Q: The target is cell adhesion molecule 4-like from Eriocheir sinensis, possibly a single domain: MTLYVGQTAVLRCETSGINPSDVRWSRINGRLPPNALARENTLRLPLIQVKDSGDYQCEAGLPSGRSSYDVITLIARSESRPAKRTTSVPAN

The starting minibinder is: SRAEERARLQRRLNSIREKRAEVREELARGESPLEYTRKMYELQEEALRILEGMELTEEEREQYEQFRRREEFFRRRHEEEVRREAAAQ

In silico complex, binder last:
């Protein structure tokens, strides 16, 4: 998923087809941003920055004691200013 | 036509999504983590093959990259499960 700096990222753990007892979020090769908010199958990252880009693992616990897990890649891009203006070209 | 090709693509990807849900249900019913991780990375490989060689929109390129990351993630987890089973013997 690709977003711009300053937006809120909403990551959803895919749990269709099961009823997990719990969902845990972690960041592969890093730590969750300190303002991350986990609720049910959703991780919210408000006011994202470029440093928040990375792979986020979700793990859903099952009644059997096993875990269903998946990964979501977040790319936070700096908003680039449109520095170029299209010159007036009659064709097209 | 291009619209018909895109519709076929979407139906194939939706079938993979449905199969992922079935694999998650199998895990919930007691299927081994070894089988879970193998089936999951194979489904991501199939999704990549569906998208490979096509001219992709920017959105579809982002979907392709997500499938690539999922395939790598589940392949690593499957290798871990293989090692765990070997150590348990």

A: All structures and binding effects described here come from prediction rather than measurement.

Q: Can you help me understand how L27→E/F73→L in the binder affects recognition of the target?

A: Predicted recognition suffers badly. Binder L27 originally rests against target L62 and S68, while F73 spans target I28, Q57, Y69, D70 and V71. Adding a charge and removing an aromatic ring probably undermines both patches, and no reliable pose emerges.

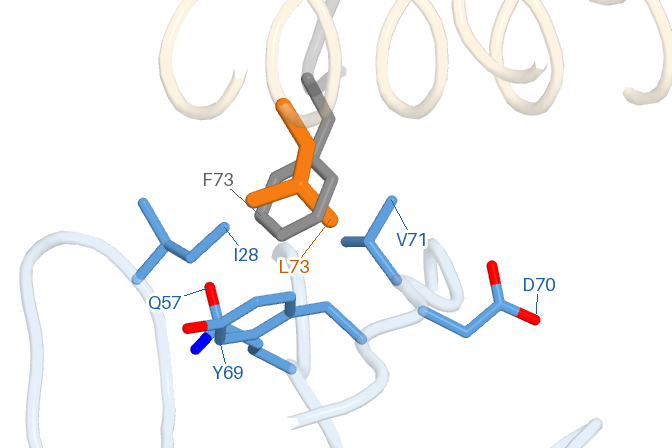
F73→L near target I28, Q57, Y69, D70 and V71, with the old side chain gray, the new orange and target residues blue. The close-ups each come from a single predicted structure, whose polar contacts are dashed; the text follows the consensus of the predictions, so the two can differ.

Q: How does binding shift, if at all, with G30→Q/R77→S?

A: It shifts sharply downward in the prediction, with no dependable placement. The binder's G30 backbone originally hydrogen-bonds to target R66, and its R77 bonds to target Q57 and lies against Y69. The loop may need glycine's flexibility, or serine may be too short.

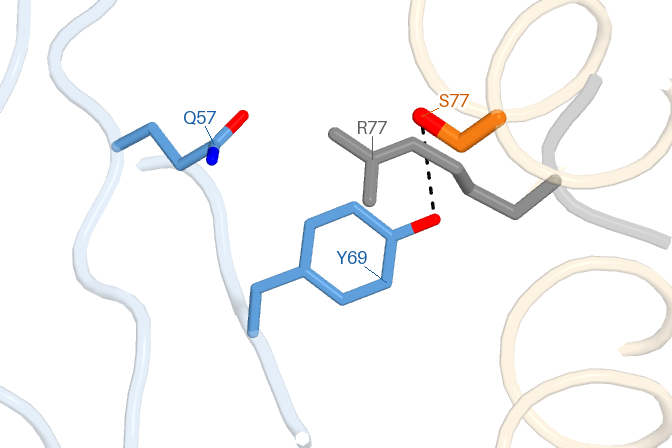
R77→S beside target Q57 and Y69.

Q: Will the target be bound less tightly after R24→H/P33→W?

A: Yes, less tightly, as modelled. Binder R24 forms a salt bridge with target E14 and hydrogen bonds with S16, whereas histidine only touches target T15. Position 33 trades target R66 for Y69, which may not make up for the lost charge pair.

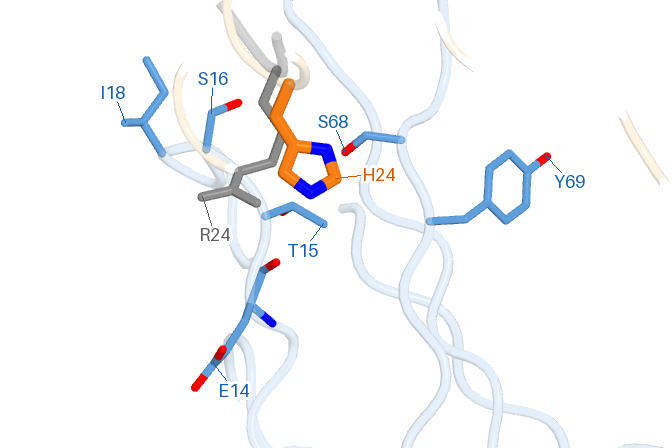
R24→H among target E14, T15, S16, I18, S68 and Y69.

Q: What does E31→G/F73→L do to recognition?

A: Computed recognition suffers greatly, and the binder moves. Position 31 loses its backbone hydrogen bond to target R66, leucine keeps only target Y69 from phenylalanine's broad patch, and binder R24 loses its salt bridge to target E14.

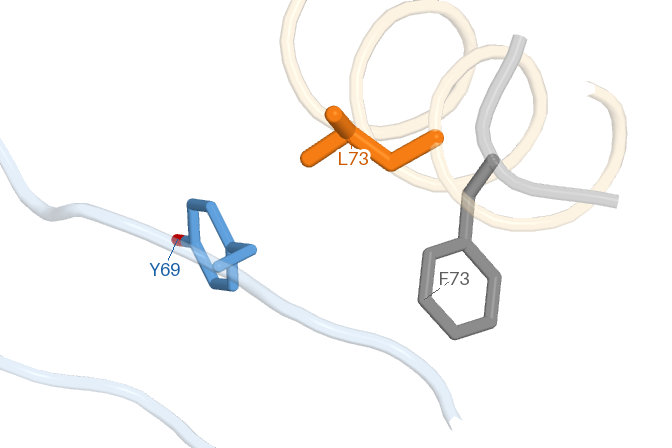
F73→L near target Y69, with the old binder overlaid on the new pose.

Q: Does binding shift with R17→K/S32→D?

A: It is predicted to fall steeply, leaving no credible pose. Binder R17 only grazes target E14, and S32 has no stable partner on the target, so the contacts don't explain this.

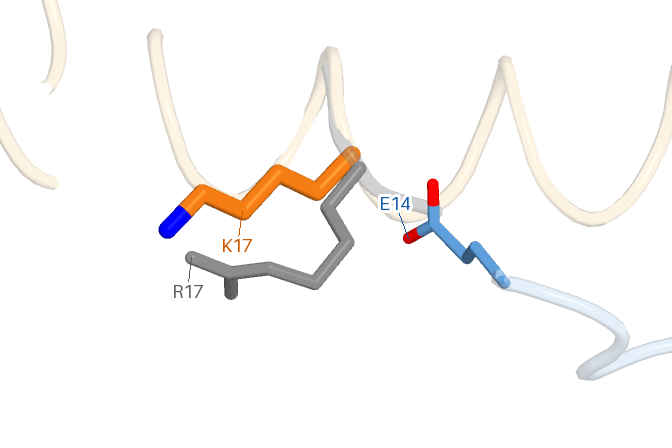
R17→K near target E14, overlaid on the earlier pose.

Q: Is the target held less tightly after A21→H/F73→N?

A: Yes, much less tightly in the prediction, and in a different pose. Binder position 21 brushes target N29 instead of S16 and G17. Asparagine at 73 hydrogen-bonds to the target's Y69 backbone, probably a poor substitute for a broad nonpolar ring.

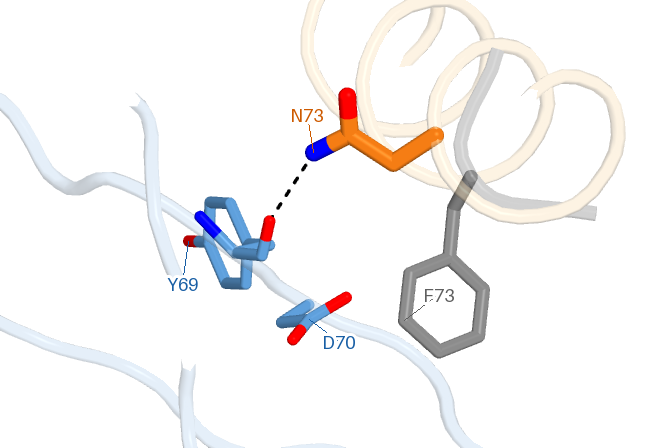
F73→N near target Y69 and D70, with the old binder overlaid on the new pose.

Q: How is recognition affected by Y36→T/R77→N?

A: It is expected to suffer severely, and no clear pose remains. Binder Y36 originally hydrogen-bonds to target S68 and the Y69 backbone, while R77 reaches target Q57 and Y69. Both replacements are polar but may lack the reach.

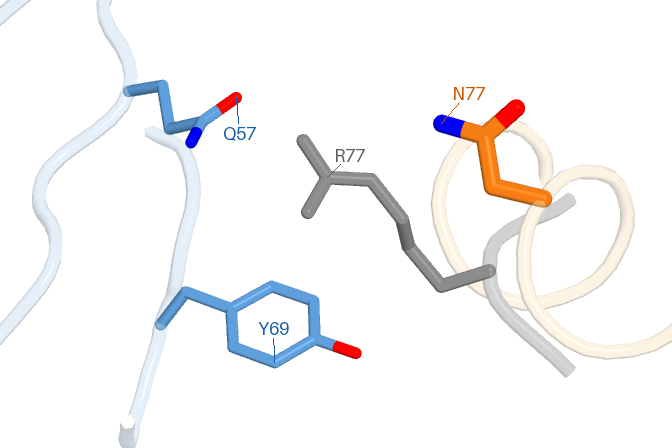
R77→N near target Q57 and Y69, overlaid on the earlier pose.

Q: Which way, if any, does binding move with L27→W/Y36→M?

A: Modelled binding moves downward. Tryptophan leaves target L62, lying against S68 and Y69 and bonding to the S67 backbone, while methionine keeps none of tyrosine's contacts. Binder R24 also replaces R20 as a partner of target D70 and loses its bonds to target S16.

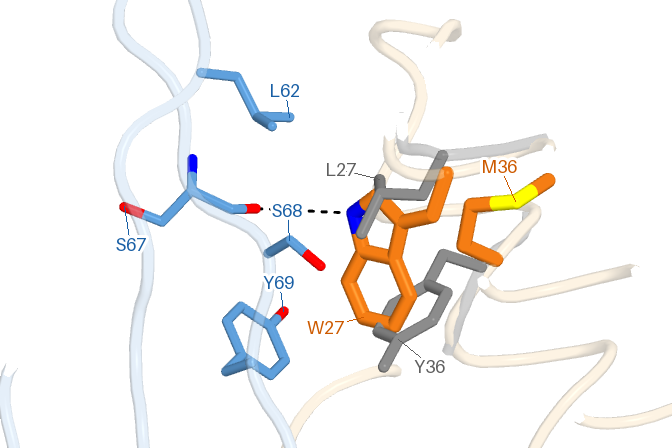
L27→W/Y36→M near target L62, S67, S68 and Y69, with the old binder overlaid on the new pose.

Q: Will R70→H/R77→M loosen the hold on the target?

A: Yes, the predicted hold is far looser, with no trustworthy pose. Binder R70 originally pairs with target D70, which a mostly neutral histidine is unlikely to match. Methionine cannot donate R77's hydrogen bond to target Q57.

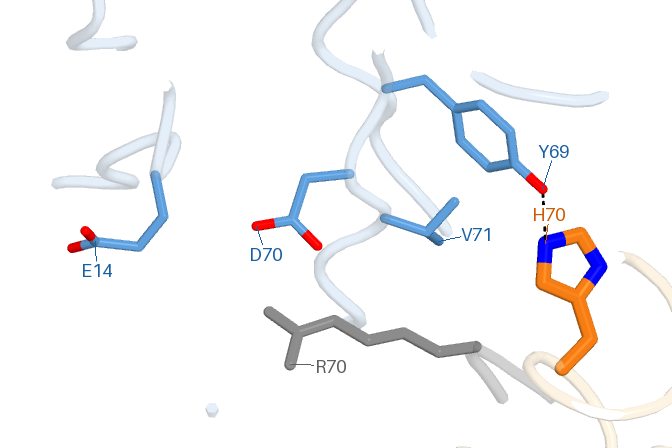
R70→H beside target E14, Y69, D70 and V71.

Q: What is the effect of R17→F/R24→M on recognition?

A: Modelled recognition suffers heavily, and the binder's placement becomes uncertain. Both mutations remove positive charge near target E14. Binder R17 only skims that residue whereas R24 forms a salt bridge, so the latter may matter more, though neither mutation is isolated.

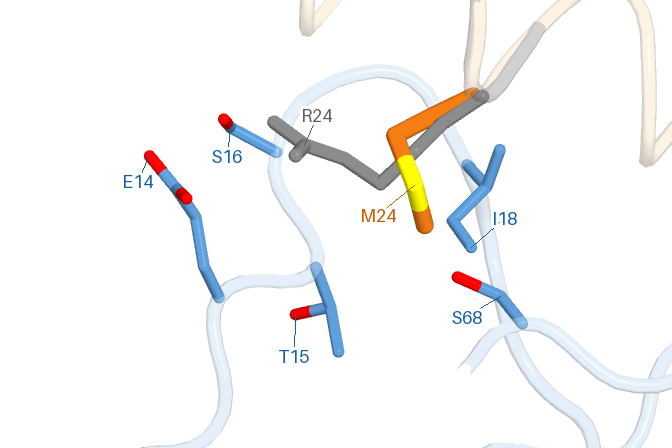
R24→M near target E14, T15, S16, I18 and S68, overlaid on the earlier pose.

Q: Can you tell me how binding responds to R70→F/R77→Y?

A: Computed binding drops sharply, without a convincing pose. Phenylalanine cannot keep the salt bridge to target D70, and tyrosine replaces a flexible, charged partner of target Q57 and Y69. The lost charge is a plausible cause.

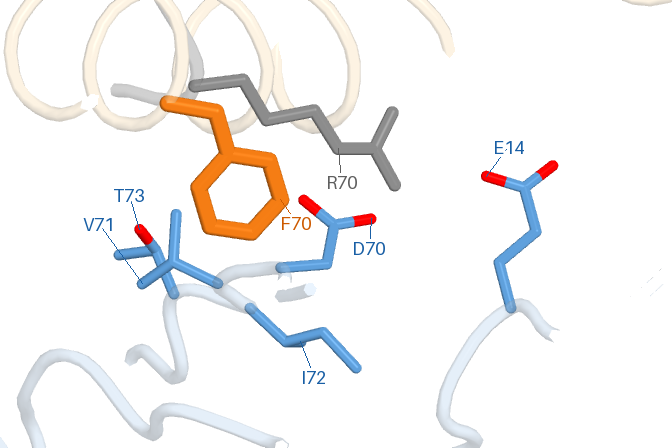
R70→F near target E14, D70, V71, I72 and T73, overlaid on the earlier pose.

Q: Will the target be bound less tightly after Y36→F/E85→A?

A: No, far more tightly, by prediction, and this design becomes the running best. Without its hydroxyl, the ring at 36 gives up its hydrogen bonds and nestles against target S68 and Y69, perhaps sparing the cost of burying a polar group. Binder R24 gains contact with target S68, while R20 loses its bridge to target D70. Position 85 has no lasting target contact either way, but its contribution cannot be separated.

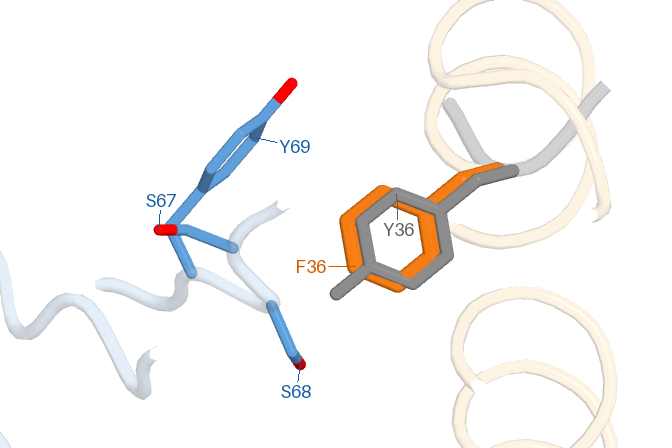
Y36→F beside target S67, S68 and Y69.

Q: On that background, how does R2→D/P33→Q affect recognition?

A: Predicted recognition improves, and both mutations join the running best. Glutamine keeps proline's contact with target R66 and adds hydrogen bonds to the S67 backbone and Y69. Binder R24 switches its hydrogen bonds from target S16 to S68 and the Y69 backbone. Position 2 stays off the interface, so glutamine is the likelier, though unproven, contributor.

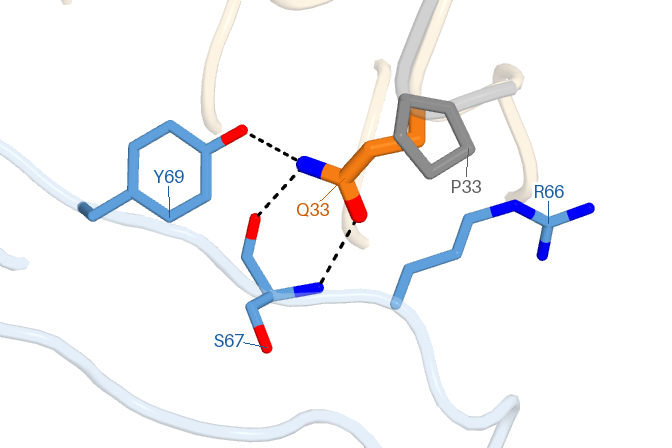
P33→Q beside target R66, S67 and Y69.

Q: How does binding shift, if at all, with F36→Y/Q66→Y?

A: It shifts downward in the prediction. Tyrosine at 36 restores the bonds to target S68 and Y69, but position 66 loses its bonds to the target backbone at V71 and T73. The binder also moves, and its R20 no longer pairs with target E14. Either mutation could be responsible.

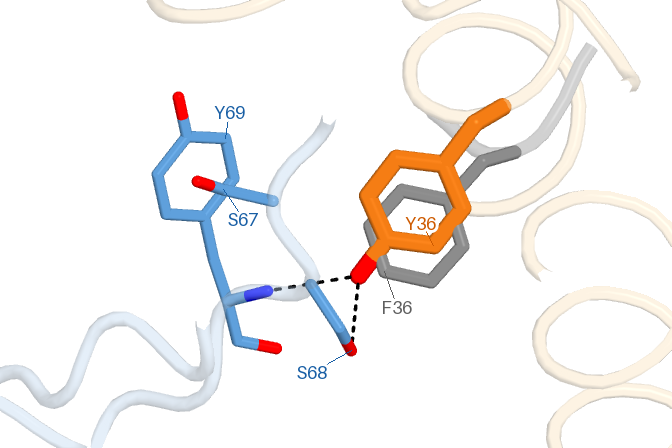
F36→Y beside target S67, S68 and Y69.

Q: Is the target held less tightly after E25→R/R77→K?

A: No, about equally tightly as computed, so the running best stands. Binder position 25 moves from target S16 to G17. Lysine keeps contact with target Y69 without the Q57 hydrogen bond, suggesting that a long, positive side chain may matter more than that bond.

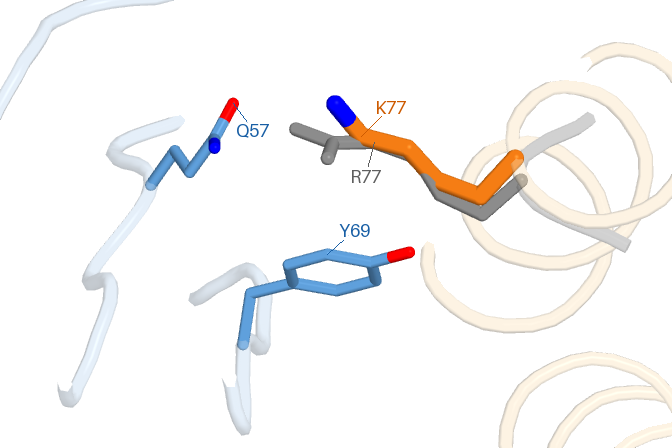
R77→K beside target Q57 and Y69.

Q: What happens to recognition with R20→L/Q33→S?

A: It is predicted to suffer greatly, with no settled pose. Leucine cannot form binder R20's salt bridge to target E14, and serine is probably too short to span target R66, S67 and Y69 as glutamine does.

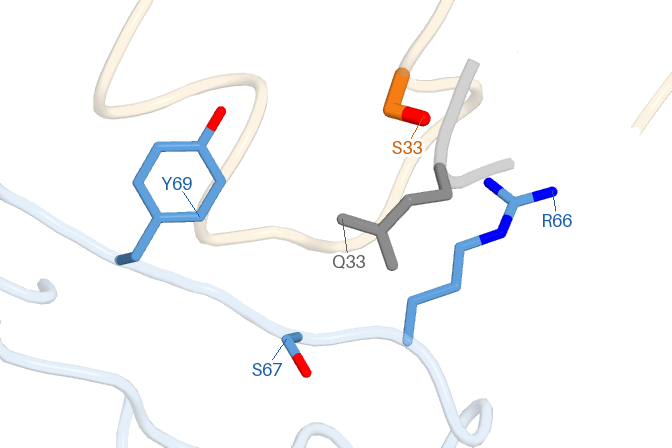
Q33→S beside target R66, S67 and Y69.

Q: Does binding move with L27→E/Q66→S?

A: Expected binding moves far downward. Glutamate still touches target L62 and S68 and hydrogen-bonds to the latter, but leaves R66 and puts a charge beside a nonpolar side chain. Serine loses glutamine's bonds to the target's V71 and T73 backbone. The pose slips, breaking binder R24's bridge to target E14.

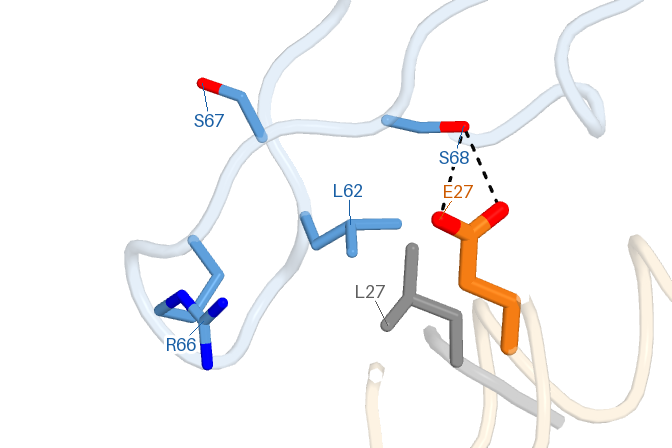
L27→E beside target L62, R66, S67 and S68.

Q: Will E25→N/R77→Y leave the target less tightly bound?

A: Yes, less tightly, as modelled. Asparagine leaves target S16 to bond with the G17 backbone, and tyrosine preserves arginine's contacts with target Q57 and Y69. The cost may lie in the missing charge at 77, or in binder R24 losing its bond to target Y69 and its packing against S16 and D70.

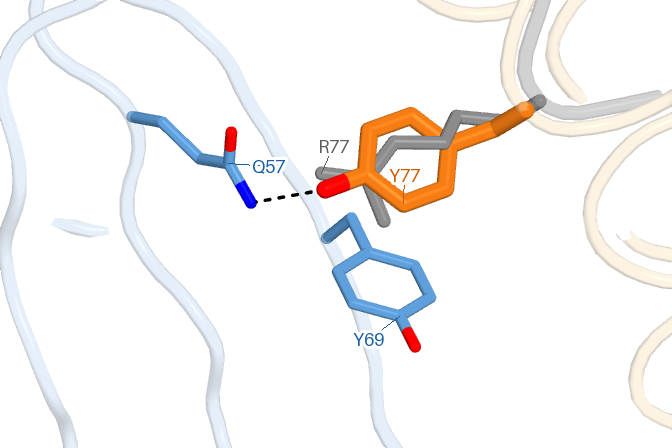
R77→Y beside target Q57 and Y69.

Q: Which design is best overall?

A: The one carrying R2→D/P33→Q/Y36→F/E85→A, predicted to bind far better than the start, with a confidently modelled interface: SDAEERARLQRRLNSIREKRAEVREELARGESQLEFTRKMYELQEEALRILEGMELTEEEREQYEQFRRREEFFRRRHEEEVRRAAAAQ

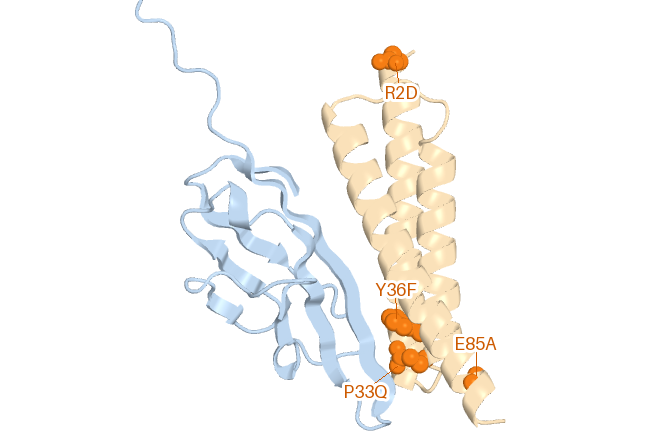
The whole final complex, with the target pale blue, the binder pale orange and the mutated side chains as orange spheres.

Q: What does this target want from a binder?

A: Mutations come in pairs, so individual preferences are inferences. The predictions favor nonpolar packing along the target strand from R66 to T73: binder L27 against target L62 and S68, F36 against target S68 and Y69, and F73 and F74 around target Y69 and D70. They favor glutamines at binder positions 33 and 66 to hydrogen-bond with that strand's backbone. They also favor binder arginines at 20, 24 and 70 facing the acidic patch of target E14 and D70, and arginine or lysine at 77 beside target Y69.

Designs fare worse in the predictions when they put a charge or a bulky ring at 27, remove the ring at 36 or 73, shorten either glutamine, or neutralize those positive side chains.